Student: The target is the alpha subunit of Pneumocystis prefoldin. Its site is mostly helical, with greasy side chains lying among polar and charged ones. How can a small binder cover the first kind while accommodating the second?

The target sequence: MAYIYNEEKINNFKVNSISKDGYVEIEKYKLFITNILQPKLQLLIKEREQLDKTLLEYFKLKSHILQIQNEQLDQIKVMIDIGSSFYVQSKITDTSKVIVSLDCGEIYIEMTHNEALQFIDKKEDILKKRAEMKSNSINKIRAHIFLIHINFETLRKSLA

The starting binder, 63 residues long: NDDEEEEAIKIPVIPFLIIVLRIVIKILINSPDPKIRKRARRLIKRLIRQIRRLIREIEKQMQ

Folding the sequences together gives this model.
Amino acid sequence: MAYIYNEEKINNFKVNSISKDGYVEIEKYKLFITNILQPKLQLLIKEREQLDKTLLEYFKLKSHILQIQNEQLDQIKVMIDIGSSFYVQSKITDTSKVIVSLDCGEIYIEMTHNEALQFIDKKEDILKKRAEMKSNSINKIRAHIFLIHINFETLRKSLA
Amino acid sequence: NDDEEEEAIKIPVIPFLIIVLRIVIKILINSPDPKIRKRARRLIKRLIRQIRRLIREIEKQMQ
Repeated sequence: MAYIYNEEKINNFKVNSISKDGYVEIEKYKLFITNILQPKLQLLIKEREQLDKTLLEYFKLKSHILQIQNEQLDQIKVMIDIGSSFYVQSKITDTSKVIVSLDCGEIYIEMTHNEALQFIDKKEDILKKRAEMKSNSINKIRAHIFLIHINFETLRKSLA
Repeated sequence: NDDEEEEAIKIPVIPFLIIVLRIVIKILINSPDPKIRKRARRLIKRLIRQIRRLIREIEKQMQ
């Protein structure tokens, strides 16, 4: 007890009094991570996942159009899912055209196969750029959380 | 909305690192233990590199 008291008193007086305001100041960054960065990170991850899901649906539609084109199908029954789990069964007596749902889900436009493929390519480009922007934001937030964490650990471990 | 998101993310990390740097400099000046002073000098170098990297990232975004 006495020997611990003397050593701790001397070290605590000099180190704690000098860095105490800084320690209090950096502790609020733990709450910043928990209350601001982590929720924002989770939201961005969910938005990125939705973009990936939409891209997969466009890829599937593109694959179906190419298959119809290559096989020169005269008459087919088609189930089209362009997102939001909406399906339309139709009998197509003219396989040179397809019906495409726009992003709003309320408007359907008849297109030739080449028009639909061009529309899909443009939508994929827009969505891929948006997904890349989300990935960059996610990576930046993760890097900031890591940087704050590693400096907390260094202060705790290396300078104790 | 993207602009607000970007500003919120950038601002807190550099001030945090400056606070940590200030703490470590005070430890370097005031510690009687040479092992702690050696660790503090190494950490100061690392912190300066981290701050310079973040400043370069901000400058790249402004260009």

Tutor: We can follow that through edits to the binder's two helices, each trial building on and compared with the best design so far. All structures and outcomes here come from computation, not experimental measurement.

Student: What does A40->F do in the second helix, where alanine only grazes target L159?

Tutor: It is expected to hurt. The ring reaches target S158, but binder R39 loses its hydrogen bond to that residue's backbone, and binder L17 and Q50 leave target L147. The added bulk may disturb how the helices sit.

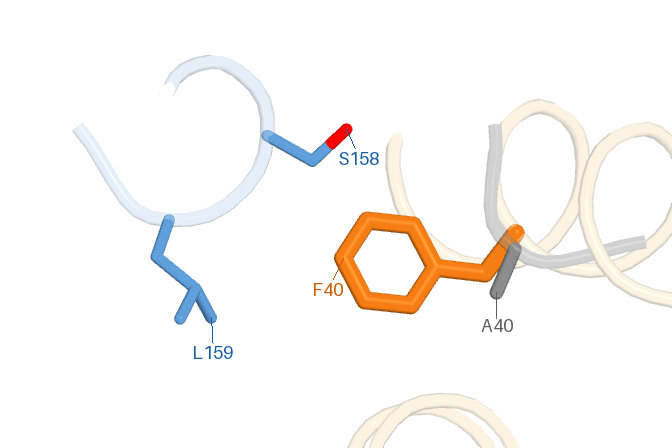
A40->F near target S158 and L159, with the old side chain gray, the new one orange and target residues blue. Throughout, dashed lines are the polar contacts of just the one model drawn; only those that persist from model to model count as bonds in the text.

Student: Binder R46 hydrogen-bonds to target T154. What about R46->W?

Tutor: That scores far below the starting design, and no reliable bound arrangement emerges. Tryptophan probably cannot reproduce the bond made by arginine's long, flexible side chain.

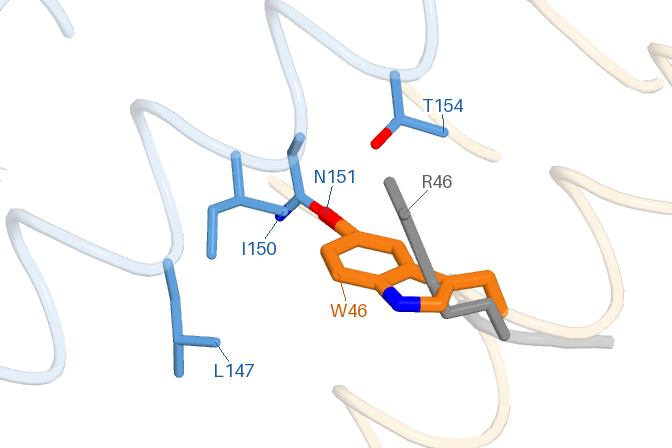
R46->W with target L147, I150, N151 and T154.

Student: And L43->F, where leucine rests against target T154?

Tutor: This is expected to help, and it is carried forward. Phenylalanine touches target N151, T154, L155 and L159, while binder R46 gains a hydrogen bond to N151. The broader ring seems to fill available space, outweighing contacts lost by binder P12, L17 and V20.

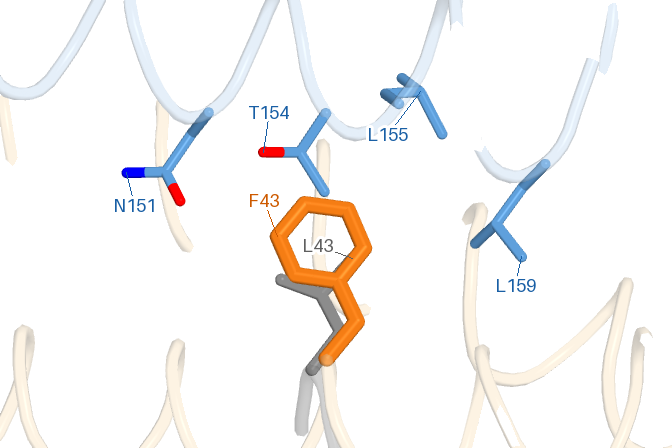
L43->F with target N151, T154, L155 and L159.

Student: In the first helix, K26 lies against target I18. How does K26->P fare?

Tutor: It falls far below the best design so far, with no dependable placement on the target. Proline lacks a backbone amide hydrogen and may break the helix here.

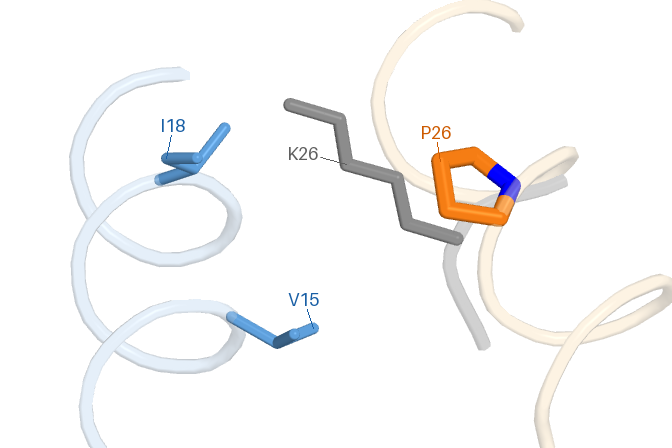
K26->P, overlaid on the earlier design's pose, with target V15 and I18.

Student: Binder I23 touches target G22, Y23, I26 and L155. What happens with I23->S?

Tutor: It is expected to hurt badly. Serine keeps only L155, the binder shifts, and binder V24 loses target L159. A small polar group likely leaves this greasy patch underfilled.

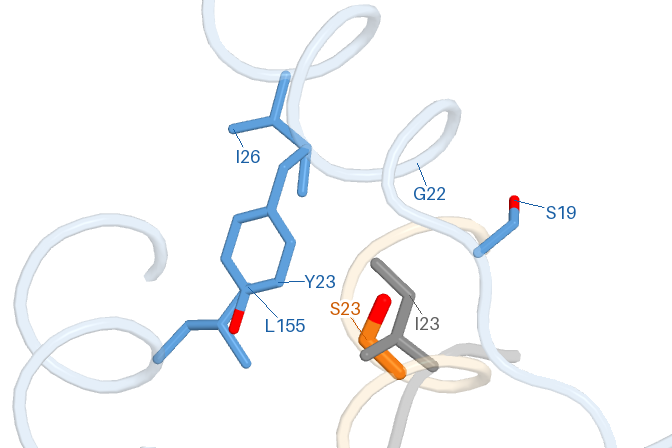
I23->S with target G22, Y23, I26 and L155.

Student: Take F16->L with L54->Y. F16 contacts target I26, Y29, I148, N151 and F152, while L54 contacts target L147.

Tutor: Together they score far below the best design so far. Leucine loses I26 and N151, whereas tyrosine still touches L147. Shrinking a well-surrounded ring is a plausible cause, but the two effects cannot be separated.

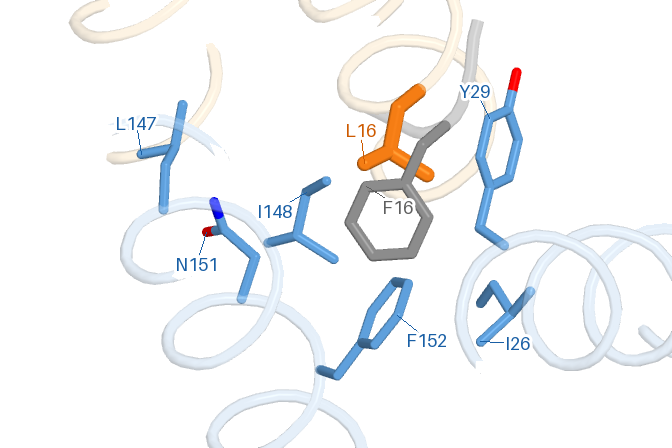
F16->L with target I26, Y29, I148, N151 and F152.

Student: What of E6->W, given that glutamate hydrogen-bonds to target S137?

Tutor: It scores about level and is not kept. Tryptophan merely brushes S137, suggesting that the bond contributes little.

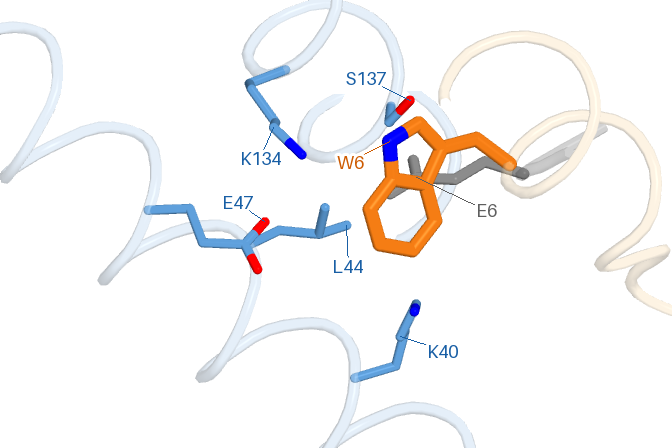
E6->W with target K40, K134 and S137.

Student: How about D2->Q with R39->K? D2 skims target K134, and R39 bonds to the backbone of target S158.

Tutor: The pair makes no real difference and is dropped. Glutamine lightly touches target E47 and K134, and lysine grazes target S158 and L159. That backbone bond appears dispensable too.

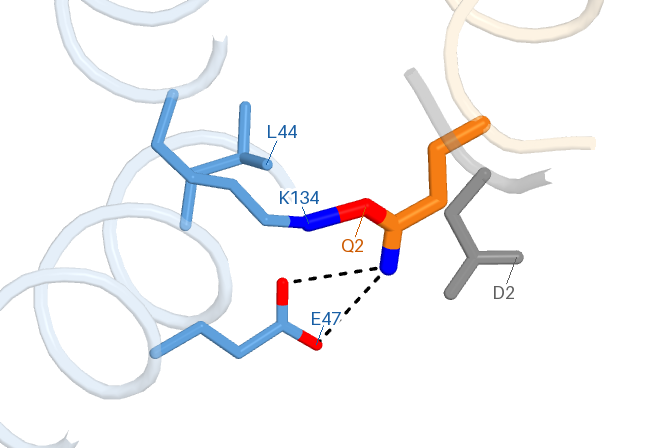
D2->Q with target L44, E47 and K134.

Student: Suppose E6->D shortens the side chain that bonds to target S137?

Tutor: The result is essentially unchanged, so glutamate stays. Aspartate only skims target K40, and binder I9 loses its contact with that lysine. Position 6 seems tolerant.

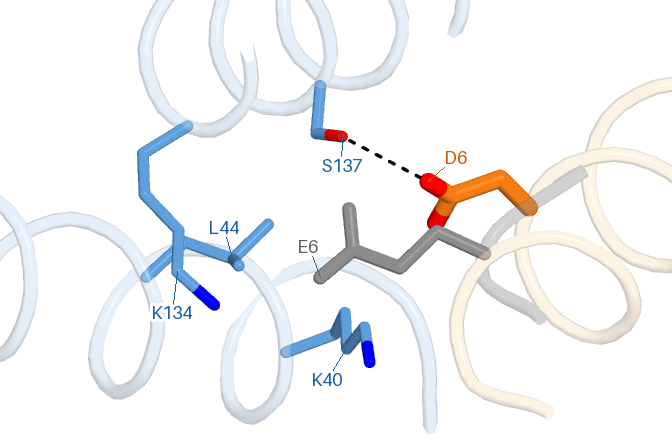
E6->D with target K40, K134 and S137.

Student: Consider R46->E with L54->Y. R46 now bonds to target N151 and T154, and L54 sits against target L147.

Tutor: This combination is expected to hurt. Glutamate finds no lasting partner, although tyrosine reaches target H144 as well as L147. Losing arginine's bonds would fit the tryptophan result, but L54->Y is never tested alone and may share the blame.

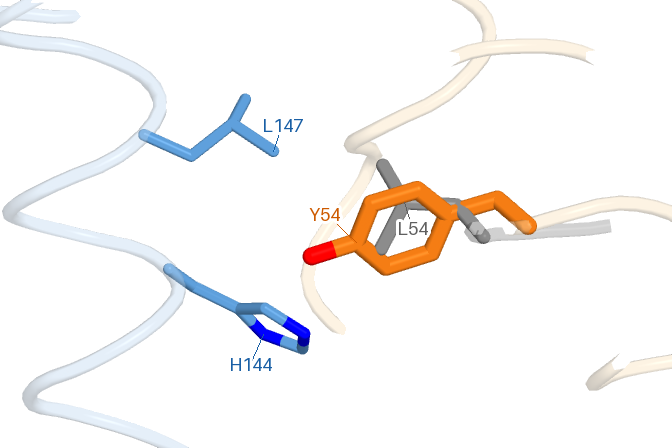
L54->Y with target H144 and L147.

Student: What about P12->V with I19->F? P12 touches target F32, and I19 touches target E25 and I26.

Tutor: They score above the best design so far, and both are carried forward. Valine adds target Y29, and phenylalanine adds G22 and Y29, though binder F16 loses target I26. Fuller coverage of Y29 may explain the gain, as may removing a helix proline. Neither edit can be credited alone.

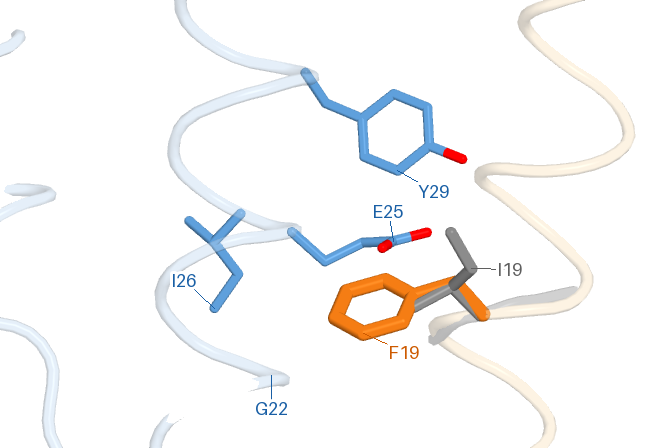
I19->F with target G22, E25, I26 and Y29.

Student: Binder L17 leans on target L147. What does L17->N do?

Tutor: It is expected to hurt severely, and the prediction settles on no trustworthy complex. Asparagine is close to leucine in size, but its polar amide probably makes a poor neighbor for a hydrocarbon side chain.

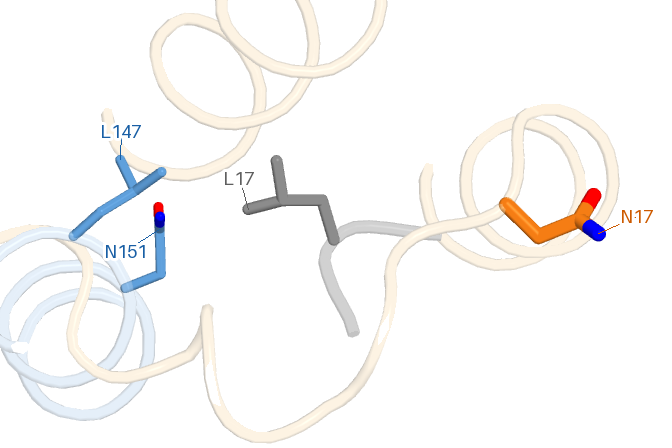
L17->N, overlaid on the earlier design's pose, with target L147 and N151.

Student: D2 now forms a salt bridge with target K134. And if we make D2->E?

Tutor: It scores roughly the same, so aspartate remains. Glutamate keeps the bridge and bonds to target S137, but also approaches the negative charge of target E47. Those effects may cancel.

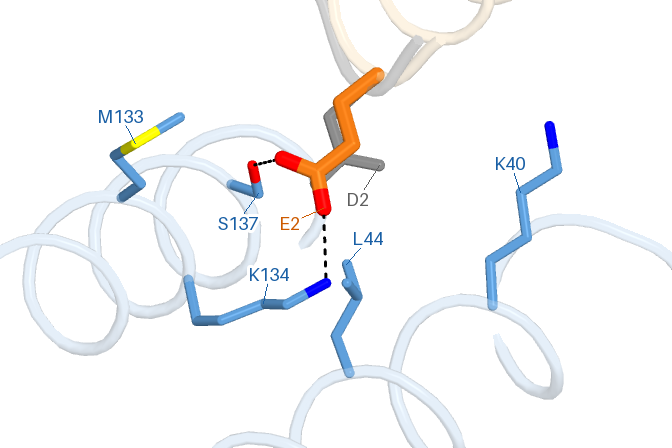
D2->E with target K134 and S137.

Student: How does L17->F with R53->K do? L17 rests on target L147, which R53 just brushes.

Tutor: That lands far below the best design so far. Phenylalanine still touches L147, but lysine has no stable contact, binder F19 loses target Y29, and binder Q50 loses L147. Position 17 may need leucine's shape as well as its greasiness, although R53->K could contribute.

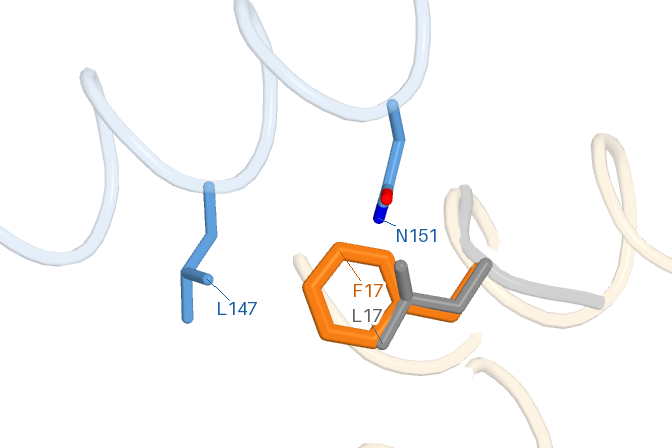
L17->F with target L147 and N151.

Student: And D3->E with I27->V? D3 has no regular target partner, while I27 touches target S17 and L159.

Tutor: The design holds about even, and neither edit is kept. Glutamate also stays unpartnered, and valine retains L159 while losing S17, which suggests that the S17 contact is minor.

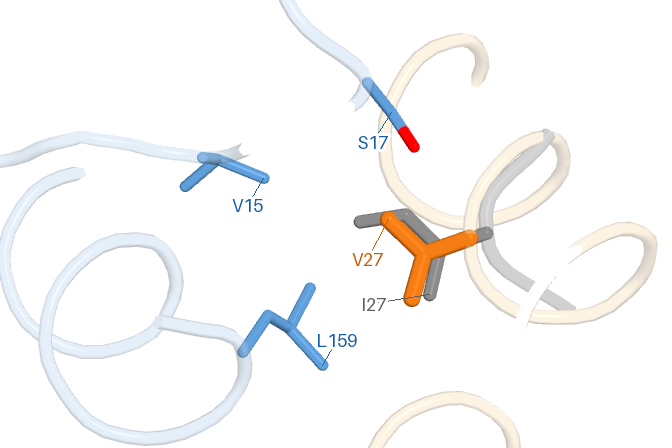
I27->V with target V15, S17 and L159.

Student: What follows from I9->N with V12->L? I9 contacts target L37, I141 and H144, and V12 contacts target Y29 and F32.

Tutor: A large loss is expected. Asparagine only grazes target F32, L37 and K40, while leucine and binder F19 both lose Y29. A polar group in a greasy recess could be responsible, as could leucine's different shape.

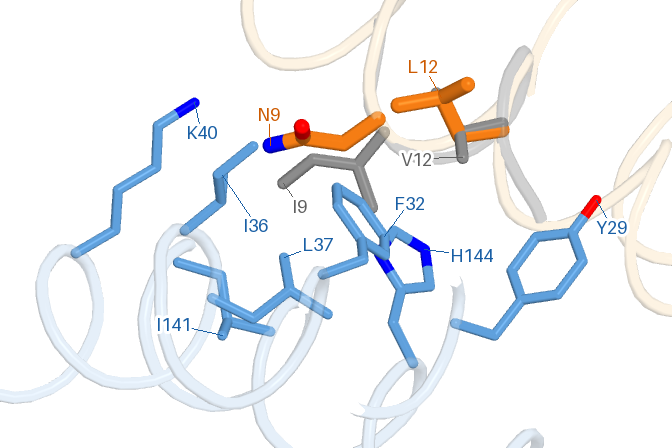
I9->N and V12->L with target Y29, F32, L37, I141 and H144.

Student: P15 makes only glancing contact with target Y29. What about P15->Q?

Tutor: It scores above the best design so far and is kept. Glutamine also just grazes Y29. Binder I9 trades target I141 for K40, binder D2 loses its salt bridge, and binder K10 leaves target H144, so the contacts offer no clear explanation. Replacing proline may steady the helix.

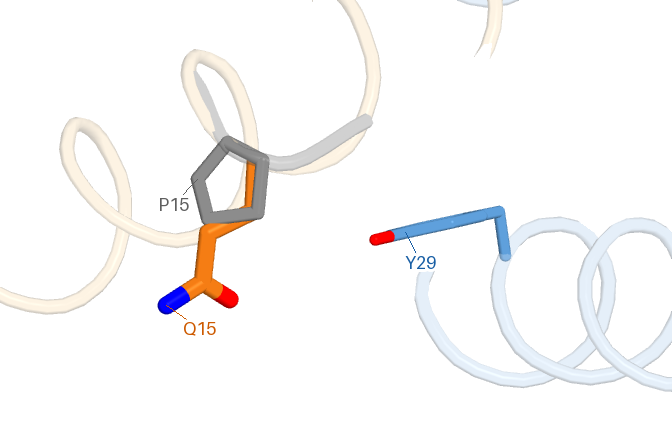
P15->Q with target Y29.

Student: Which design comes out best overall?

Tutor: The one carrying L43->F, P12->V, I19->F and P15->Q. It scores far above the start, and its interface is predicted with confidence.

The final sequence: NDDEEEEAIKIVVIQFLIFVLRIVIKILINSPDPKIRKRARRFIKRLIRQIRRLIREIEKQMQ

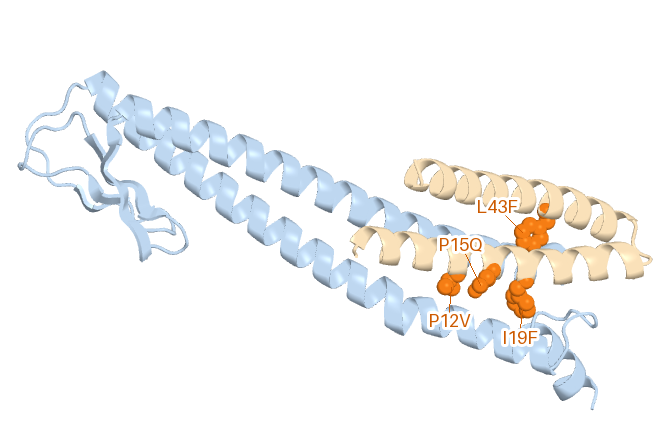
The final complex, with the target pale blue, the binder pale orange and side chains that differ from the start as orange spheres.

Student: So what does this target want from a binder?

Tutor: The predictions favor a hydrophobic stripe along the first helix. Binder I9 lies by target F32, L37 and H144, V12 and F19 flank target Y29, and F16 reaches target I148 and F152. Leucine suits position 17 against target L147, and isoleucine suits position 23 near target L155. On the second helix, they favor phenylalanine at 43 and arginine at 46, bonding to target N151 and T154. Binder positions 2, 3, 6, 27 and 39 appear to tolerate the changes tried.

They disfavor small polar residues in the stripe, proline at 15 or 26, and large rings at 40 or 46. Leucine at 16 and phenylalanine at 17 also look risky, though each comes only in a paired trial.